# A minibinder against a Nocardia oxidoreductase

An arginine stands on a strand of the target, offering both a positive charge and a long stem to pack against. The target is a nitroreductase family deazaflavin-dependent oxidoreductase from Nocardia uniformis, and the binder is a helical protein of 66 residues. All structures and binding outcomes here are computed, not measured.

Target sequence: MNGRIGGHLPGWPSARILLLDHIGAKSGIHRTSPLMYHDEGEFVAVVASKGGQPTHPAWFHNLKANPDTTIQIDSAVQRVRARVATDAERDSLWQRCVAFYPGYEFFQRITRGRKIPIVILEPRE

Starting binder: DKEFEKLMKKYYKEGLKIYKKTKDYSEKGKNLLKFAKFVGKELSKKFSKNKVIFFLQLLLDIEDFD

In silico complex, binder last:
């Protein structure tokens, strides 16, 4: 039971959820957030949509400040390094993310100028 | 759809309460995910996949400073 916190959601069986560890950029407090992720094979991508709100989510800023962290998918814990996708990478990833979840396009429209970033989580030592 | 909106408001409030009442910062997200799994199961009994997906995404975006 305890080892299966991430993974699939009832009612959204195609969604993949990870638990992201991140450190508060100012506070230093360790936090854990559930995020939908997109499996790109060599890395996973997480979208900083924040429901279309005009500011980035806290975890985005925290990962920029402290990019070496861990994620948990099902029972597996994996060491990752976060980086913000370049414009070219984002354009390609965005198309695939929207194909999976069209709601991202709605969120992008209502941010009033915030280009929703995509964060790449790469395996690390 | 007034029934879905009523349930969304109820569950979102409950999700906020769970998040606020969980004292350990490393457990807040875990408890929220556990609640989201419960909500997904309940809403799927009555509502379409697209409605459930939309709400679960909103619920999972709850965090400390919004």
């Amino acid at each position: 039971m305890n080892g299966r916190i991430g993974g699939h959601l009832p009612g959204w069986p195609s969604a993949r959820i990870l638990l992201l560890d991140h450190i508060g950029a100012k506070s230093g407090i360790h936090r854990t957030s559930p995020l939908m992720y997109h499996d790109e094979g060599e890395f996973v991508a997480v979208v900083a949509s924040k429901g279309g709100q005009p500011t980035h989510p806290a975890w985005f800023h925290n990962l920029k400040a402290n990019p070496d962290t861990t994620i948990q998918i099902d029972s597996a814990v994996q060491r990752v390094r976060a980086r913000v996708a370049t414009d070219a990478e984002r354009d390609s990833l965005w198309q695939r993310c929207v194909a999976f979840y069209p709601g991202y396009e709605f969120f992008q429209r209502i941010t009033r100028g915030r280009k929703i970033p995509i964060v790449i989580l790469e395996p690390r030592e | 759809d007034k029934e879905f909106e009523k349930l969304m408001k109820k569950y979102y409030k409950e999700g906020l309460k769970i998040y606020k009442k969980t004292k350990d910062y490393s457990e807040k997200g875990k408890n929220l995910l556990k609640f989201a799994k419960f909500v997904g199961k309940e809403l799927s009994k009555k509502f379409s996949k697209n409605k459930v997906i939309f709400f679960l995404q909103l619920l999972l975006d709850i965090e400390d400073f919004d």

The binder's second helix lies along the target's strands near that arginine, Arg31. Its third helix runs from the target's Trp12 and Tyr101 toward the Lys50 loop. Each variant adds one mutation to the running best.

## The strand edge and the Lys50 loop

Swapping in G29D is predicted to leave a far weaker binder. The binder's Gly29 makes a backbone-to-backbone hydrogen bond with the target's Thr32, whereas the aspartate variant cannot be placed with confidence. So close an approach probably leaves little room for a charged side chain.

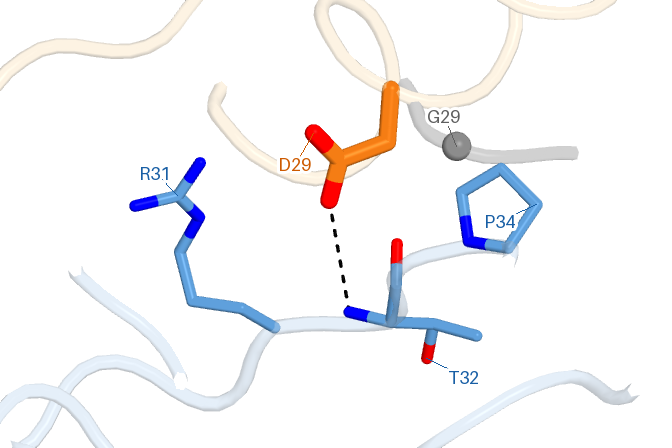
G29D near the target's Arg31, Thr32 and Pro34, with the old side chain gray, the new one orange and target residues blue. Throughout, dashed lines are the polar contacts of just the one model drawn; only those that persist from model to model count as bonds in the text.

For E63K, the computed result is weaker binding. The binder's Glu63 forms a salt bridge with the target's Lys50, rests on Pro57 and Ala58, and hydrogen-bonds to the Ala58 backbone. Lysine lies against the target's Ser33, Pro34 and Leu35 instead, perhaps because a long, positive side chain is unwelcome near Lys50.

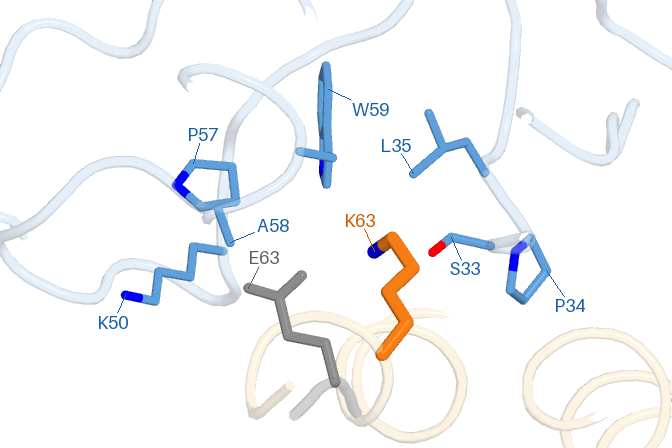
E63K with the target's Ser33, Pro34, Leu35, Lys50, Pro57 and Ala58.

D61E leaves predicted affinity about as it is. Like the binder's Asp61, glutamate packs against the target's Lys50 and hydrogen-bonds to the Gly51 backbone, and it also bonds to Ser49. The loop seems to accept either acid, and the running best keeps aspartate.

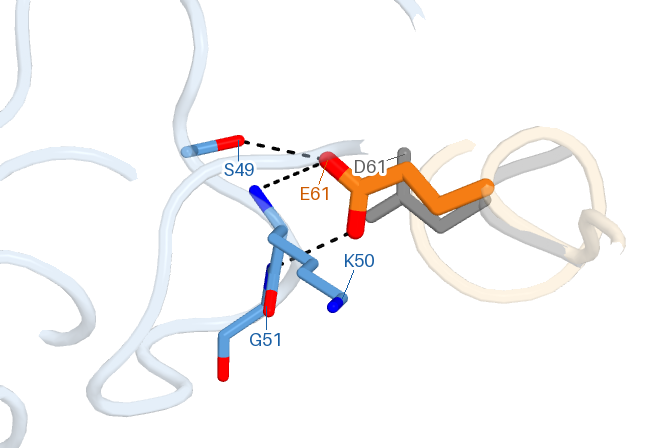
D61E beside the target's Ser49, Lys50 and Gly51.

The modelled consequence of Y25R is weakened binding. The binder's Tyr25 rests on the target's Ile29 and Arg31. Arginine keeps the Ile29 contact but brings a like charge close to Arg31, probably trading favorable packing for repulsion.

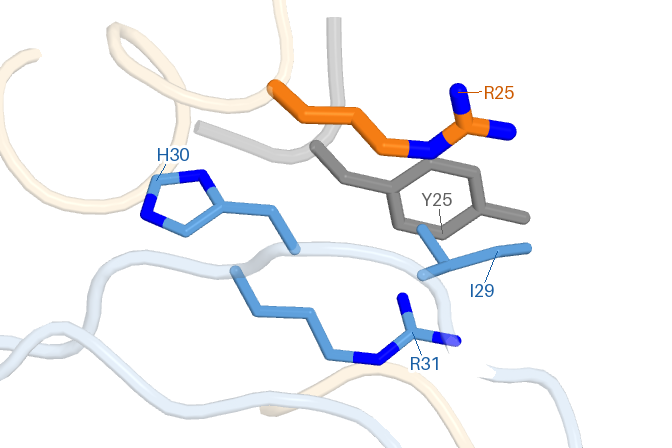
Y25R beside the target's Ile29, His30 and Arg31.

## The aromatic patch and the strand face

Against the running best, the predicted outcome for Q57H is a gain. The binder's Gln57 touches the target's Trp12 and Tyr101, and histidine keeps both while reaching Phe107. A flat, polar ring plausibly suits these aromatic neighbors better than a flexible amide. His57 is carried forward.

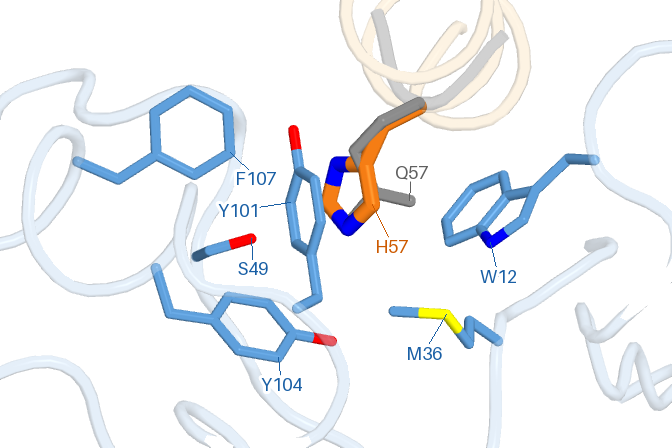
Q57H among the target's Trp12, Tyr101, Tyr104 and Phe107.

Introducing Y25L is expected to make a much weaker binder. Leucine still meets the target's Ile29 but loses Arg31, and the binder's Glu63 leaves the target's Ala58. Neither leucine nor arginine reproduces tyrosine's packing, which suggests that the broad ring matters here.

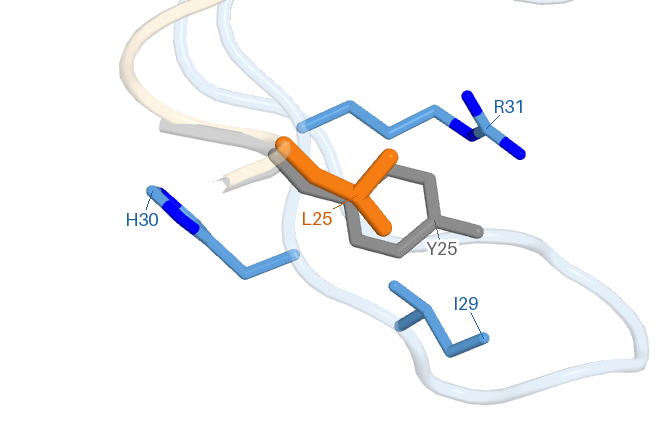
Y25L with the target's Ile29, His30 and Arg31.

## The binder's tail and neighboring helices

With D66V, binding is computed to weaken. The binder's terminal Asp66 hydrogen-bonds to the backbone of the target's Ala25, Lys26 and Ser27 and to the Ser27 side chain, and forms a salt bridge with Arg31. Valine makes no lasting contact, presumably because it lacks the side-chain carboxylate that gathers these donors.

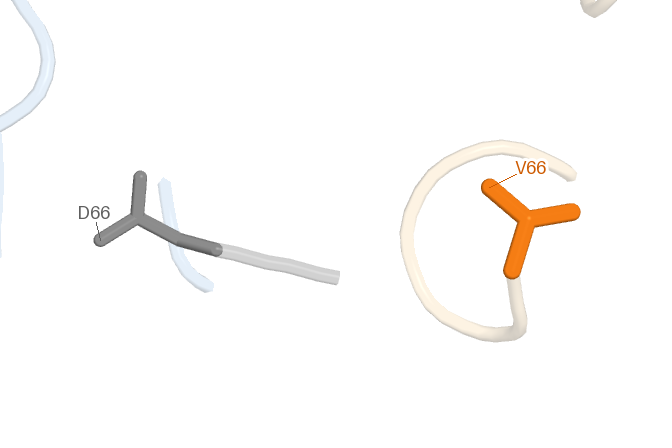
D66V, with the old binder laid onto the new pose and no target residue close enough to draw.

L33I lowers predicted affinity. The binder's Leu33 packs against the target's Ile5, Ile17 and Pro34, and isoleucine keeps these and adds Leu19. Elsewhere, the binder's Asp61 loses its hydrogen bond to the target's Gly51. The local contacts do not explain the decline, though branching next to the backbone may suit the helix less well.

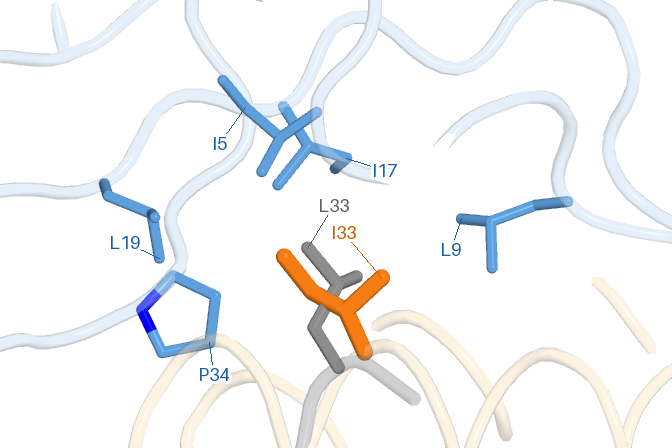
L33I against the target's Ile5, Ile17, Leu19 and Pro34.

D61L has weakened binding as its predicted consequence. The binder's Asp61 hydrogen-bonds to the backbone of the target's Gly51, which leucine only grazes. Since glutamate is tolerated, this position appears to prefer a side chain that can accept a hydrogen bond.

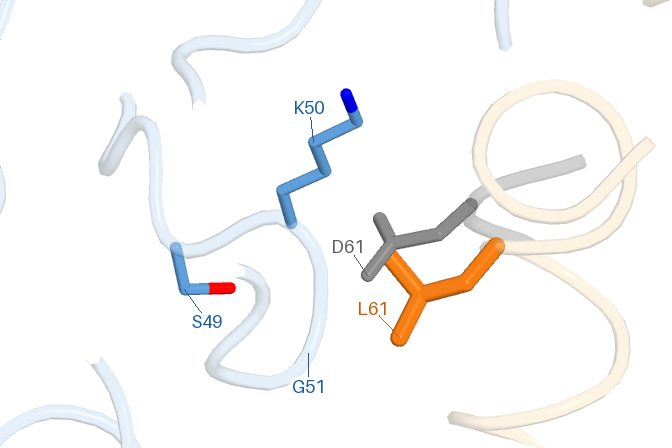
D61L beside the target's Ser49, Lys50 and Gly51.

For E63A, the computed comparison with the running best shows a gain. Alanine gives up the glutamate's contacts with the target's Pro57 and Ala58 and just brushes Ser33 and Pro34.

The pose shifts: the binder's Lys37 forms a salt bridge with the target's Asp74, and its Lys49 engages the target's Phe100, while its Gly29 loses the bond to the target's Thr32. A small residue may allow a seating that the longer glutamate and lysine do not. Ala63 joins the running best.

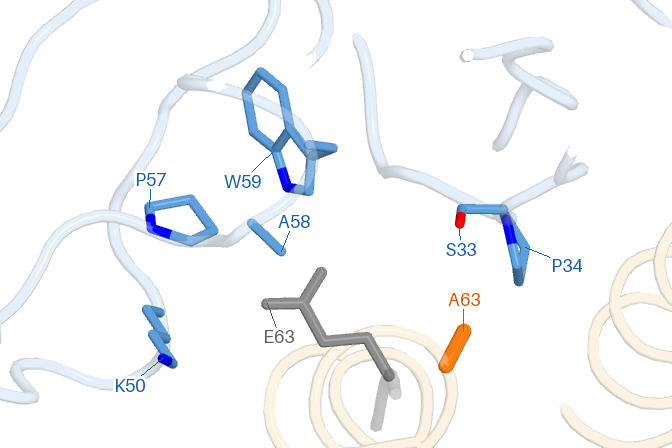
E63A with the target's Ser33, Pro34, Lys50, Pro57 and Ala58.

## The hydrophobic middle of the interface

Substituting L56S is predicted to give a weaker binder. In the shifted pose, the binder's Leu56 lightly touches the target's Met36, and serine finds no stable partner. The binder's Leu33 also leaves the target's Pro34, and its Lys49 leaves Phe100. Leucine's bulk may support the pose more than its direct contact suggests.

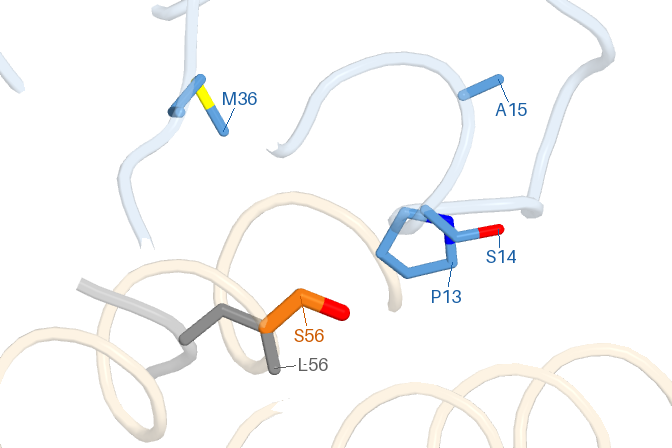
L56S near the target's Pro13, Ser14, Ala15 and Met36.

The calculation for F54M gives far weaker binding. The binder's Phe54 packs against the target's Phe107, whereas methionine only skims Tyr101. The pose moves, and the binder's links to the target's Asp74 and Phe100 disappear. A flexible chain seems a poor substitute for ring-against-ring packing.

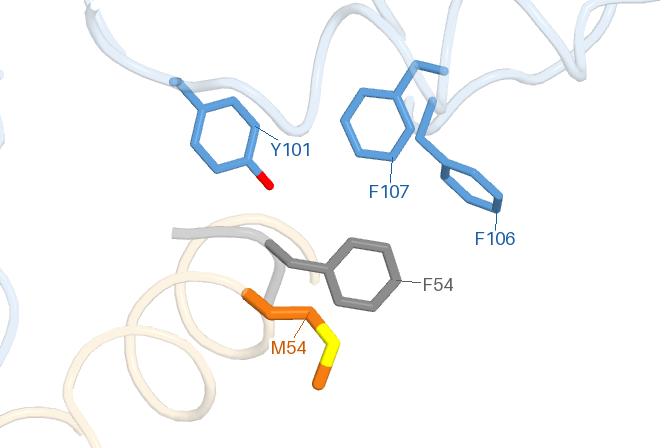
F54M near the target's Tyr101, Phe106 and Phe107.

K30I sharply reduces predicted affinity. The binder's Lys30 makes glancing contact with the target's Leu19 and Gln72, and isoleucine packs more firmly on Leu19. However, the pose shifts, separating the binder's Leu32 from the target's Pro34, Leu33 from Leu19, and Lys37 from Asp74. One closer hydrophobic contact may come at the expense of the whole helix's fit.

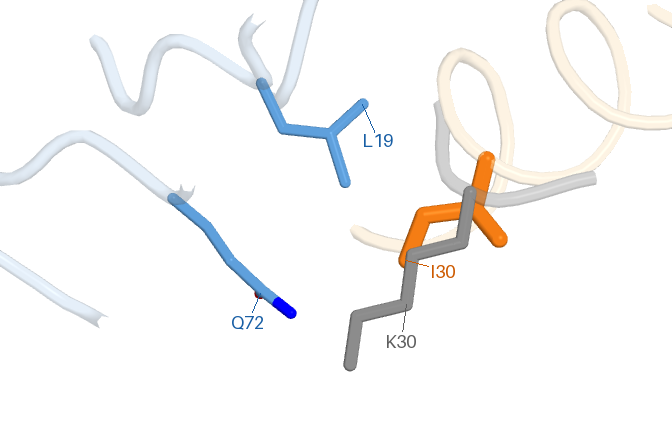
K30I beside the target's Leu19 and Gln72.

## Around Arg31 and Pro13

The expected consequence of F65E is strengthened binding. The binder's Phe65 rests on the target's Lys50. Glutamate instead forms a salt bridge with Arg31 and, through its backbone, a hydrogen bond with Asn62.

The binder's Asp66 gains contacts along the target's Gly24 to Lys26, although its Tyr25 loses touch with Arg31. An acid here probably complements the arginine and helps settle the tail. Glu65 is carried forward.

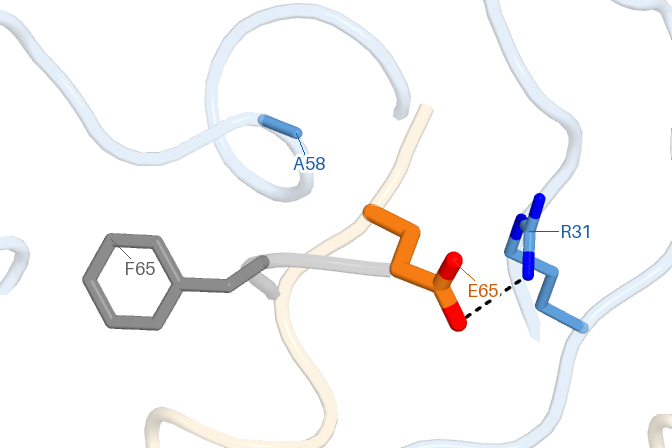
F65E near the target's Arg31 and Ala58, with the old binder laid onto the new pose.

Relative to the running best, L56Y is a predicted loss. The binder's Leu56 now sits on the target's Pro13. Tyrosine reaches Leu9, Pro10 and Trp12 and hydrogen-bonds to the Pro10 backbone, but the binder's Leu32, Leu33 and Ile53 lose the target's Pro34, Leu19 and Met36, respectively. The larger ring seems to win its contacts by disturbing its neighbors.

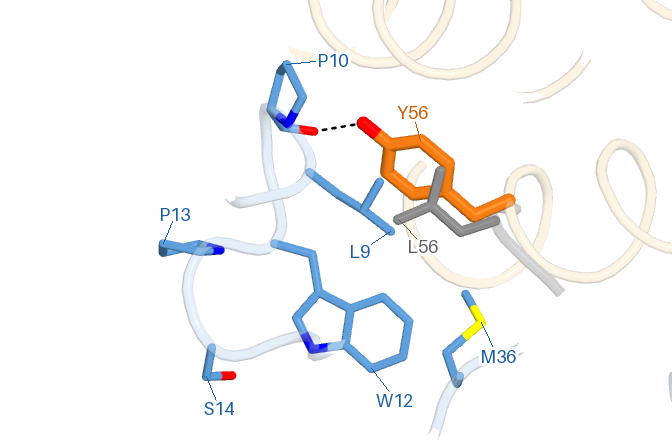
L56Y among the target's Leu9, Pro10, Trp12, Pro13 and Met36.

Putting in L56K is modelled to leave a far weaker binder. Lysine gives up the target's Pro13 and scarcely meets Ser14, Ala15 and Ile17, while the binder's Glu65 loses its bond to the target's Asn62. Together, serine, tyrosine and lysine suggest that this position needs a medium-sized, nonpolar side chain.

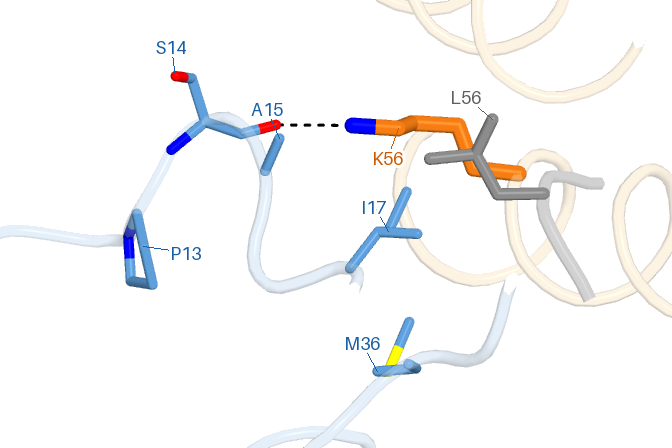
L56K near the target's Pro13, Ser14, Ala15 and Ile17.

## The Ser27 loop and adjoining strand

Computed binding for D66Q is much weaker. The binder's Asp66 hydrogen-bonds to the target's Ala25, Lys26, Ser27 and Arg31, but glutamine holds no contact and the pose shifts. As with valine, the likely cause is the missing side-chain carboxylate, which a longer, neutral amide does not replace.

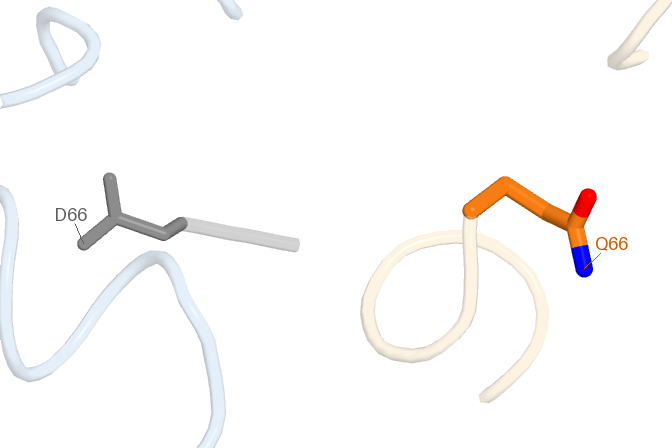
D66Q, with the old binder laid onto the new pose and no target residue near enough to show.

S26G leaves predicted affinity essentially unchanged. Serine and glycine at this binder position both just brush the target's Thr32, so the hydroxyl appears to contribute little. The running best keeps Ser26.

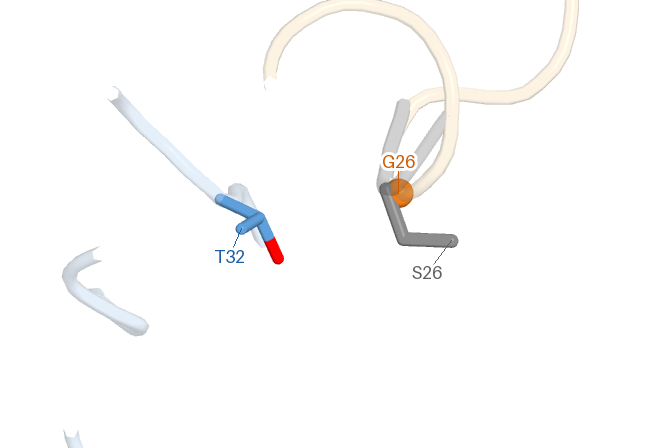
S26G beside the target's Thr32.

## The whole interface

The best design overall carries Q57H, E63A and F65E. It is predicted to bind far better than the starting binder, and its interface is modelled with confidence.

Final binder: DKEFEKLMKKYYKEGLKIYKKTKDYSEKGKNLLKFAKFVGKELSKKFSKNKVIFFLHLLLDIADED

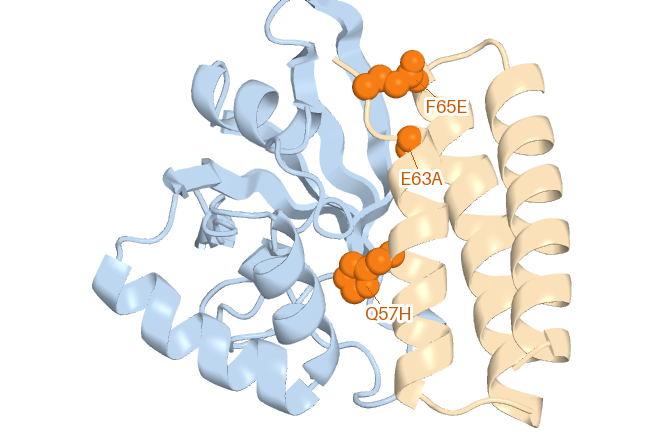
The final complex, with the target pale blue, the binder pale orange and the side chains that differ from the start as orange spheres.

At the target's aromatic patch, the predictions favor rings. The binder's Phe54 meets the target's Phe107, and its His57 packs among Met36, Tyr101, Tyr104 and Phe107, hydrogen-bonding to Tyr104. In the middle they favor leucine at binder positions 33 and 56, against the target's Ile17, Leu19, Pro34 and Pro13. The binder's Ile53 and Leu60 complete that surface, though neither is varied.

Toward the tail, the predictions favor acids: Asp or Glu at binder position 61 near the target's Lys50, Glu65 against its Arg31, and Asp66 in its Gly24 to Ser27 loop. They also favor keeping the binder's Gly29 and Ala63 small and retaining its Tyr25 and Lys30.

The predictions disfavor a positive charge facing the target's Arg31, a neutral side chain at binder position 66, and added local packing that unseats the rest of the interface.